# Mutational analysis of a minibinder against the ThiamineS protein from Hippea

The starting design was a helical minibinder of 91 residues, modelled with its first and fourth helices against the ThiamineS protein from Hippea. All structures and binding effects described here were computed, not measured.

Target sequence: MVKISFYTLFRLDLGIKDITLEIDKEISLEKLLLLAERKIGKKFTYKLIENGKLLNTAIVLVNGKNVHHLEGLKTLIKNGDKIDLFPPGGGG

Starting design: LRDLLLDLIRPSAPVPSEDARRLRRAVRRVLRSGRYTERALRAIYRLAYRVARKTGDEEIRATAQAFKEALQMQPGMTGLEEIEAEEDAAQ

Backbone model:
């Protein structure tokens, strides 16, 4: 099981605290996020991704590590991983 | 930063502790004044780090890490690792 938690504006807009997904094999973060949209029935990745790249101001943690320090959207996700999603909050 | 500060003090798994109360007070002061000074943000991070290392609440840990990441995007916001080292040494 992969656990995906939604924070800040995502939690308000989606009305969801977290979800879990079962995956058969390792997949990219980008593909995992698309599967999450299908399970929820609501689109949210447009707030994280622009022009095929993760927005600099979006914070996505995989097991507590910001994916900007890993492989970004190509970061491989496996069962047992925890994903935390913090959308851009505007200027700060 | 405002949204992350709100998440730091959101009562999803309230654990009464002096550090958690101090964190909430510091955050509310910044939100009320609207003054996001380096000094205030560093003080908040110190408290958030302290709370996060003692808690079993994964949401608090994740939010504290996200706050650190957001602060590091600010020009001139340095010394966060020094804060962590000081807290680690103080145990």
């Amino acid at each position: 099981m992969v656990k995906i938690s939604f924070y800040t504006l995502f939690r308000l807009d989606l009305g969801i605290k977290d979800i879990t997904l079962e995956i058969d094999k390792e997949i990219s973060l980008e593909k995992l996020l698309l599967l999450a949209e299908r399970k929820i029935g609501k689109k949210f990745t447009y707030k994280l991704i622009e022009n095929g790249k993760l927005l600099n101001t979006a914070i996505v943690l995989v097991n507590g590590k910001n994916v900007h320090h890993l492989e970004g959207l190509k970061t491989l996700i496996k069962n047992g991983d925890k994903i935390d999603l913090f959308p851009p909050g505007g200027g700060g | 930063l405002r949204d992350l500060l709100l998440d730091l003090i959101r009562p999803s798994a309230p654990v009464p502790s002096e550090d958690a109360r101090r964190l909430r007070r510091a955050v509310r002061r910044v939100l009320r004044s609207g003054r996001y000074t380096e000094r205030a943000l560093r003080a908040i991070y110190r408290l958030a780090y302290r709370v996060a290392r003692k808690t079993g609440d994964e949401e608090i840990r994740a939010t504290a890490q996200a706050f650190k990441e957001a602060l590091q995007m600010q020009p001139g916001m340095t010394g966060l690792e020094e804060i962590e080292a000081e807290e680690d040494a103080a145990q």

On binder helix 1, Asp3 and Asp7 lay against target Thr8, Leu4 met target Phe86, and Arg10 sat near the like charge of target Arg11. On helix 4, Glu59 touched target Tyr7 and formed salt bridges with target Arg11 and Lys17. Binder Ala62, Gln65 and Ala66 covered the target's strand residues Ile59, Leu61, Asp84 and Phe86. Further along, Glu69 hydrogen-bonded to target Asn66, and Met73 rested on target Thr57 and Ile59. Each trial was made from, and compared with, the best design so far, termed the reference.

## Helix 1 and the binder's amino terminus

Trial 1 introduced Asp7Phe, which outperformed the starting design in silico by a wide margin. The aspartate had touched target Thr8 and hydrogen-bonded to its backbone. Phenylalanine gave up that bond but lay against target Tyr7, Thr8 and Arg11. An aromatic ring suits both tyrosine and arginine as neighbours, and the broader contact probably outweighed the lost bond. The mutation was carried forward.

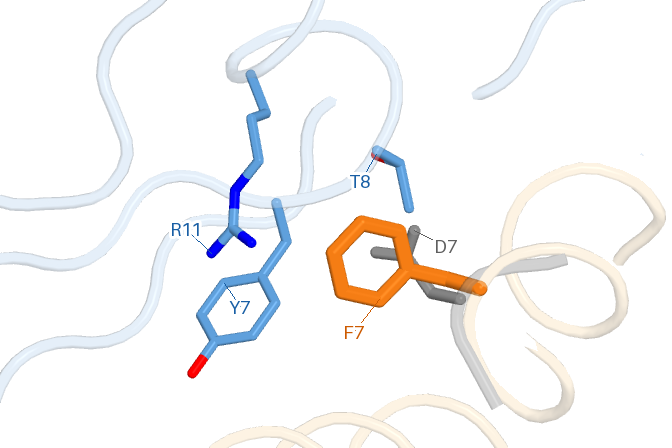
Asp7Phe beside target Tyr7, Thr8 and Arg11, with the old side chain in gray, the new one in orange and target residues in blue. Here and below, any dashes link polar atoms that lie close in one sampled model; the text follows the consensus of the predictions, so the two can differ.

With Leu1Ser, in trial 2, the modelled interaction became stronger. Neither residue made a persistent target contact from this terminal position, but binder Asp3 gained a hydrogen bond to the backbone of target Gly90. The benefit may therefore have been indirect, arising from how the terminus settled. This variant became the reference.

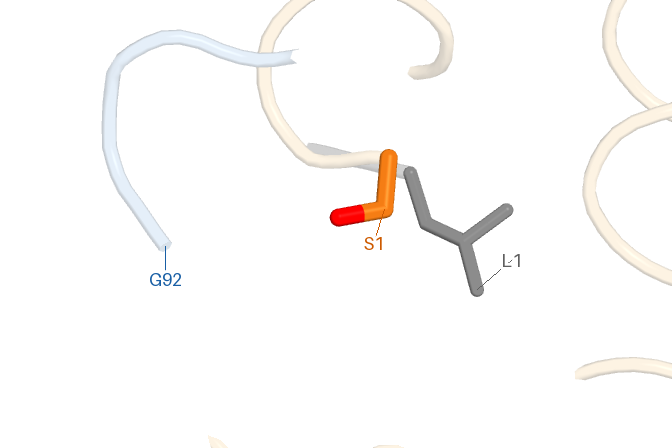
Leu1Ser, shown with target Gly92.

Trial 3 tested Asp3Leu, and the variant greatly underperformed in silico. Asp3 had contacted target Thr8 and Leu9 in addition to bonding with Gly90. With leucine, the binder could not be placed reliably on the target, so there were no new contacts from which to establish a cause. The reference was unchanged.

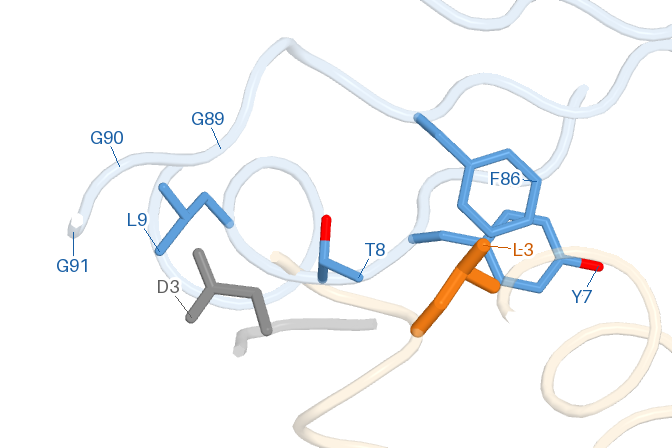
Asp3Leu laid onto the earlier pose, among target Tyr7, Thr8, Leu9, Phe86 and Gly89 to Gly91.

Trial 4 combined Asp3Leu with Pro11Leu, Ala43Arg and Thr63Val, and together they outperformed the reference in silico. Leu3 lay against target Thr8, Leu9 and Gly90 and shared a main-chain hydrogen bond with Gly90. On helix 4, Thr63 had touched only target Phe86, whereas the similarly sized but nonpolar valine also reached target Tyr7. Binder positions 11, in helix 1, and 43, in helix 3, had no lasting target contact before or after. Elsewhere, binder Leu4 gained contact with target Thr8, Arg10 no longer sat close to target Arg11, and Glu69 lost a hydrogen bond to target His69.

Better nonpolar packing, reduced repulsion and removal of a helical proline may all have helped, but no single mutation could be credited. The effect of Asp3Leu evidently depended on its context. All four mutations entered the reference.

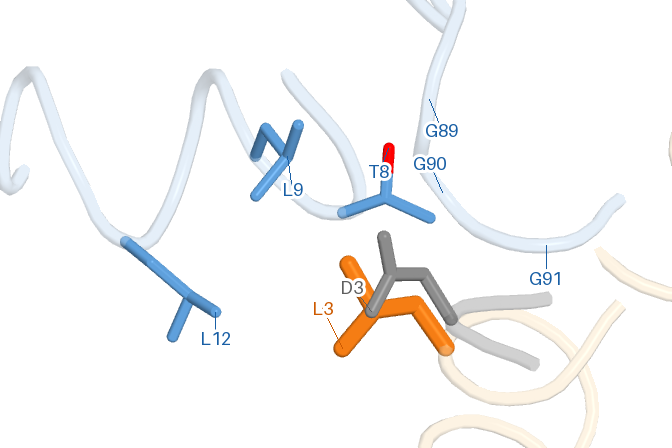
Asp3Leu in the combined variant, with target Thr8, Leu9, Leu12 and Gly89 to Gly91.

## Charged positions on helix 4

In trial 5, Glu58Leu made the modelled interaction much weaker. In the reference, Glu58 lay against target Lys82 and formed a salt bridge with it. Leucine cannot pair with a charge, which plausibly explained the loss, although the variant gave no dependable bound structure to inspect. Glu58 was retained.

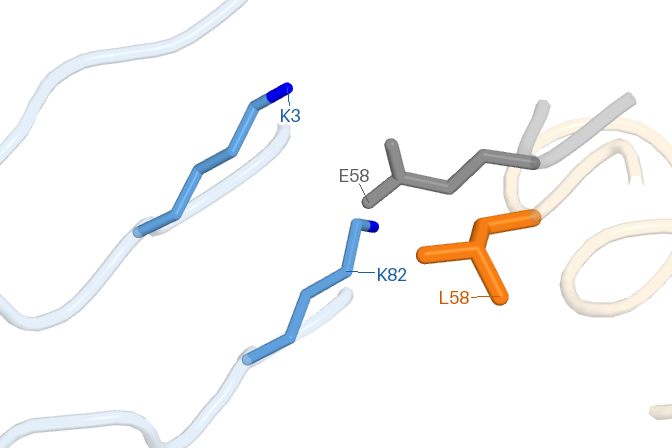
Glu58Leu beside target Lys3 and Lys82.

Arg61Ala, in trial 6, left the modelled interaction about as strong as before. Neither arginine nor alanine engaged the target consistently, suggesting that this side chain contributed little despite belonging to an interface helix. The mutation was not adopted.

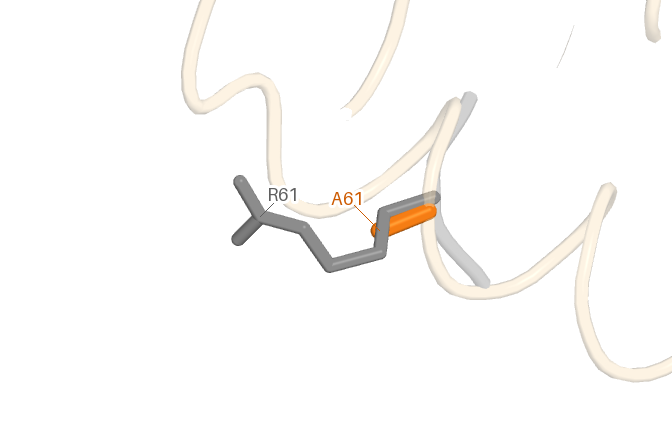
Arg61Ala, with no target residue near enough to be drawn.

## The two helices around target Tyr7, Thr8 and Phe86

The binder mutation Phe7Tyr underperformed in silico in trial 7. The new ring met the same target residues as the old one, namely Tyr7, Thr8 and Arg11, so the contacts did not explain the difference. One possibility is that the added hydroxyl was partly shielded from water without gaining a bonding partner. Phenylalanine stayed.

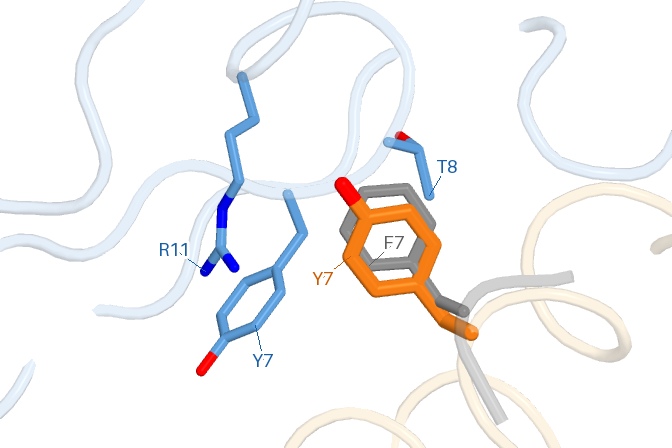
Binder Phe7Tyr against the target's Tyr7, Thr8 and Arg11.

Trial 8 brought together Ser1Ala, Leu4Ala, Phe7Met and Glu69Lys, and the modelled interaction weakened sharply. In the reference, Ser1 now shared a main-chain hydrogen bond with target Gly91, Leu4 and Phe7 provided helix 1 packing, and Glu69 touched target Ile59 while bonding to target Asn66. No reliable arrangement emerged for the variant, which was discarded. Reduced nonpolar surface and the charge reversal were both plausible causes, but their effects could not be separated.

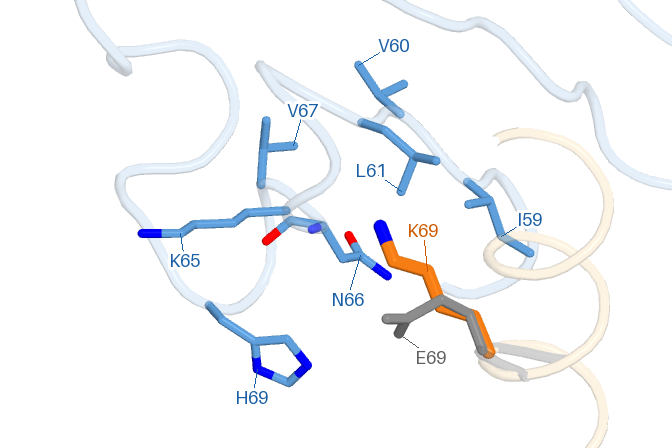
Glu69Lys superimposed on the earlier pose, near target residues including Ile59, Leu61, Asn66 and His69.

In trial 9, Val63Trp underperformed the reference heavily in silico. Valine had fitted against target Tyr7 and Phe86, whereas tryptophan only grazed Phe86. Binder Leu3 also lost target Thr8, and Met73 lost target Thr57 and Ile59. Losses on both helices suggested that the indole was too large for a site that had accommodated threonine and valine, and that it displaced the binder. Val63 was kept.

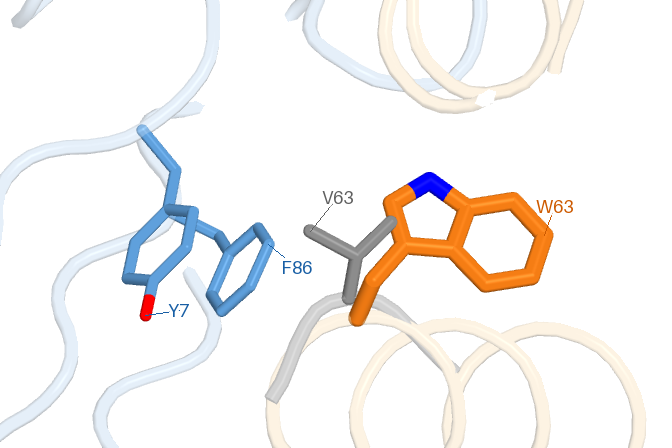
Val63Trp with target Tyr7 and Phe86.

A much weaker modelled interaction followed Arg2Met in trial 10. The arginine, early in helix 1, had only brushed target Gly90 and Gly91. Methionine settled against target Thr8 and Gly90 and formed a main-chain hydrogen bond with the latter, while binder Met73 lost contact with target Thr57. That distant loss might reflect a shift of the binder, but the contacts did not readily account for so large a decline. Arg2 remained.

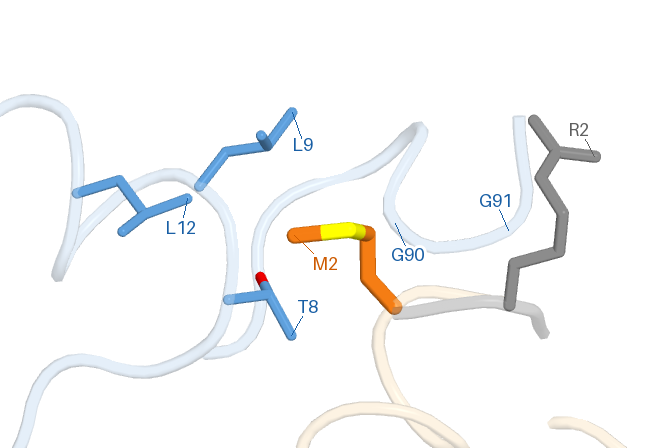
Arg2Met near target Thr8, Leu9, Leu12, Gly90 and Gly91.

Trial 11, Leu4Val, performed about on a par with the reference in silico. Leucine had contacted target Thr8 and Phe86, while the shorter valine kept only a marginal contact with Thr8. Binder Met73 also parted from target Thr57 and Ile59. These contacts appeared dispensable here, which cautioned against blaming Met73 alone for the preceding two outcomes. The reference kept Leu4.

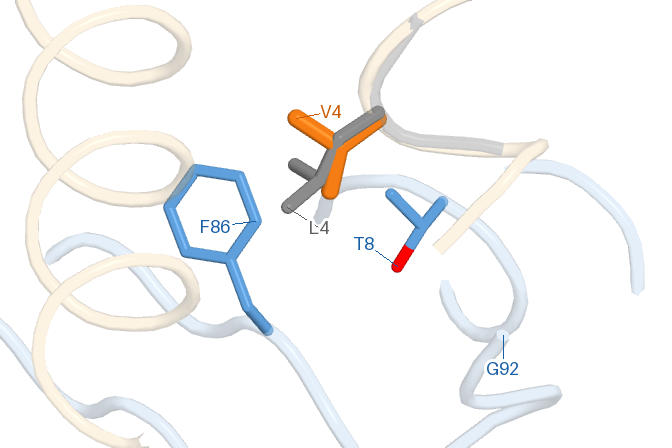
Leu4Val alongside target Thr8, Phe86 and Gly92.

## The target's basic residues and the adjoining nonpolar surface

Trial 12 comprised Ser1Val, Glu58Ile, Glu59Asp and Gln65Asn, a set that greatly underperformed in silico and was not retained. The reference paired Glu58 with target Lys82 and Glu59 with target Arg11 and Lys17, while Gln65 lay on target Leu61 and Ser1 bonded to target Gly91. The variant's position on the target was uncertain. Removing one carboxylate and shortening the reach of the other may have disrupted the salt bridges, although the other two mutations could also have contributed.

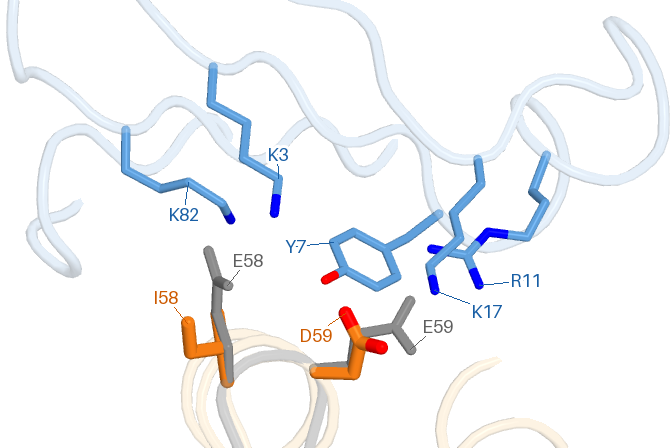
Glu59Asp and Glu58Ile laid onto the earlier pose, with target Lys3, Tyr7, Arg11, Lys17 and Lys82.

Leu4Pro, in trial 13, weakened the modelled interaction severely. Leucine's contacts with target Thr8 and Phe86 gave way to a complex too uncertain to interpret. Because valine had been tolerated with little contact, lost packing seemed an insufficient explanation. More probably proline, which lacks an amide hydrogen and restricts the backbone, distorted the start of helix 1. The mutation was dropped.

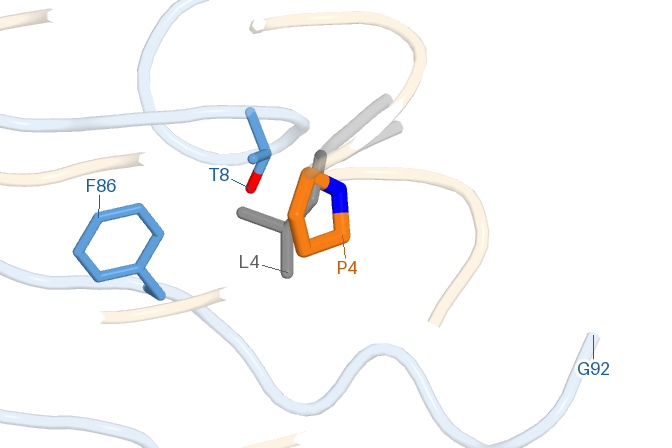
Leu4Pro with target Thr8, Phe86 and Gly92.

In trial 14, the variant carrying Leu3Ile, Glu59Phe, Glu69Phe and Met73Phe underperformed in silico by a large margin. It adopted no well-defined binding mode. Phenylalanine could reproduce neither the salt bridges of Glu59 nor the hydrogen bond from Glu69 to target Asn66. The other mutations reshaped side chains that had rested on the target, Leu3 by Thr8, Leu9 and Gly90, and Met73 by Thr57 and Ile59. Any of these changes might have mattered, and none was kept.

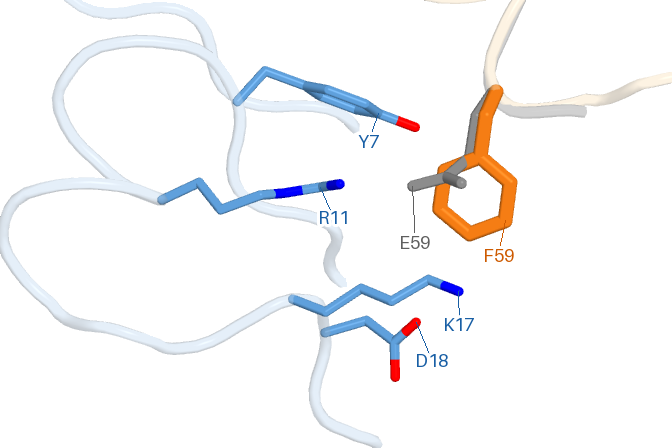
Glu59Phe superimposed on the earlier pose, beside target Tyr7, Arg11, Lys17 and Asp18.

The modelled interaction became far weaker with Glu59Gln in trial 15. Glutamine preserved the contact with target Tyr7, but the salt bridges to target Arg11 and Lys17 disappeared. Since the two side chains are nearly the same size, this comparison pointed to negative charge as the important property at this position. Glu59 was retained.

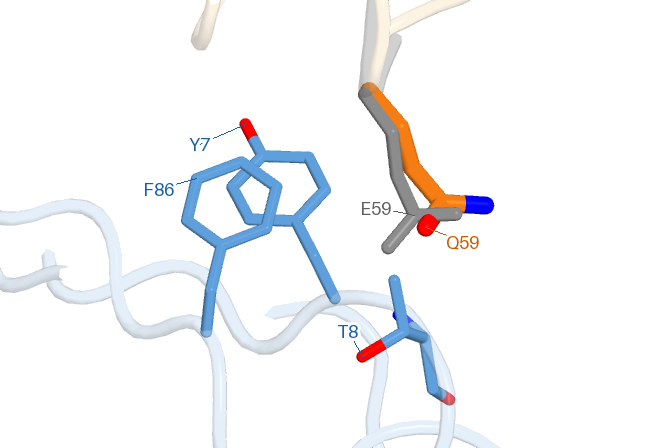
Glu59Gln with the old binder laid onto the new pose, showing target Tyr7, Thr8 and Phe86.

Trial 16 joined Leu3Met, Leu4Phe, Glu59Ala and Met73Arg, and the combination greatly underperformed in silico. No trustworthy placement was obtained. Alanine removed the charge that had paired with target Arg11 and Lys17, which by analogy with Glu59Gln might have been enough. Altered helix 1 packing near target Thr8 and Phe86, or a new charge beside target Ile59, could have added to the loss. The reference stood.

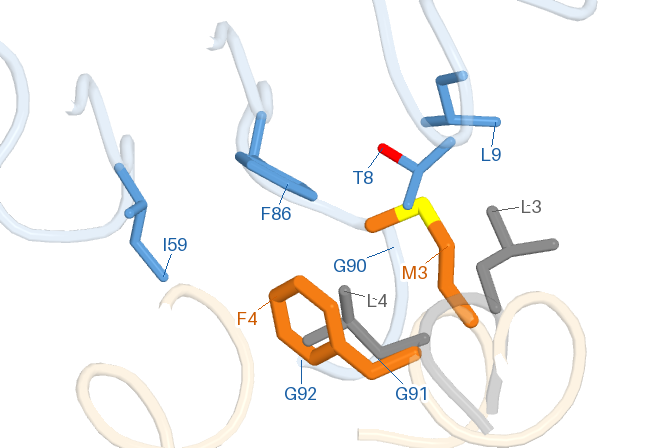
Leu3Met and Leu4Phe laid onto the earlier pose, among target Thr8, Leu9, Ile59, Phe86 and Gly90 to Gly92.

## The interface as a whole

The best design was that of trial 4, carrying Leu1Ser, Asp3Leu, Asp7Phe, Pro11Leu, Ala43Arg and Thr63Val. It far outperformed the starting design in silico, and its interface was predicted with confidence.

Final design: SRLLLLFLIRLSAPVPSEDARRLRRAVRRVLRSGRYTERALRRIYRLAYRVARKTGDEEIRAVAQAFKEALQMQPGMTGLEEIEAEEDAAQ

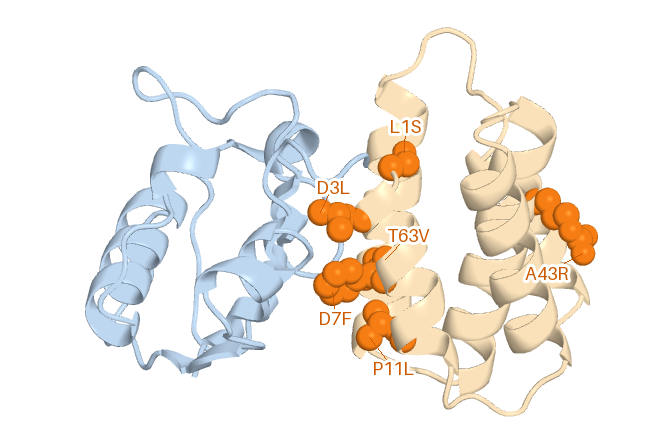
The final complex, with the target in pale blue, the binder in pale orange and side chains that differ from the start as orange spheres.

The predictions favored a nonpolar centre flanked by acidic residues. On the binder, this meant phenylalanine at position 7 against target Tyr7, Thr8 and Arg11, a compact residue such as valine at 63 against target Tyr7 and Phe86, and glutamates at 58 and 59 facing target Lys82, Arg11 and Lys17. Aliphatic residues suited position 4, and main-chain bonds from positions 1 and 3 held the target's glycine-rich tail, although Leu3 was favored only alongside its accompanying mutations. Binder Ala62, Gln65, Ala66, Glu69 and Met73 completed the surface but were never tested individually. The predictions argued against neutralizing Glu58 or Glu59, and against tryptophan at 63, proline at 4, methionine at 2 and, less strongly, tyrosine at 7.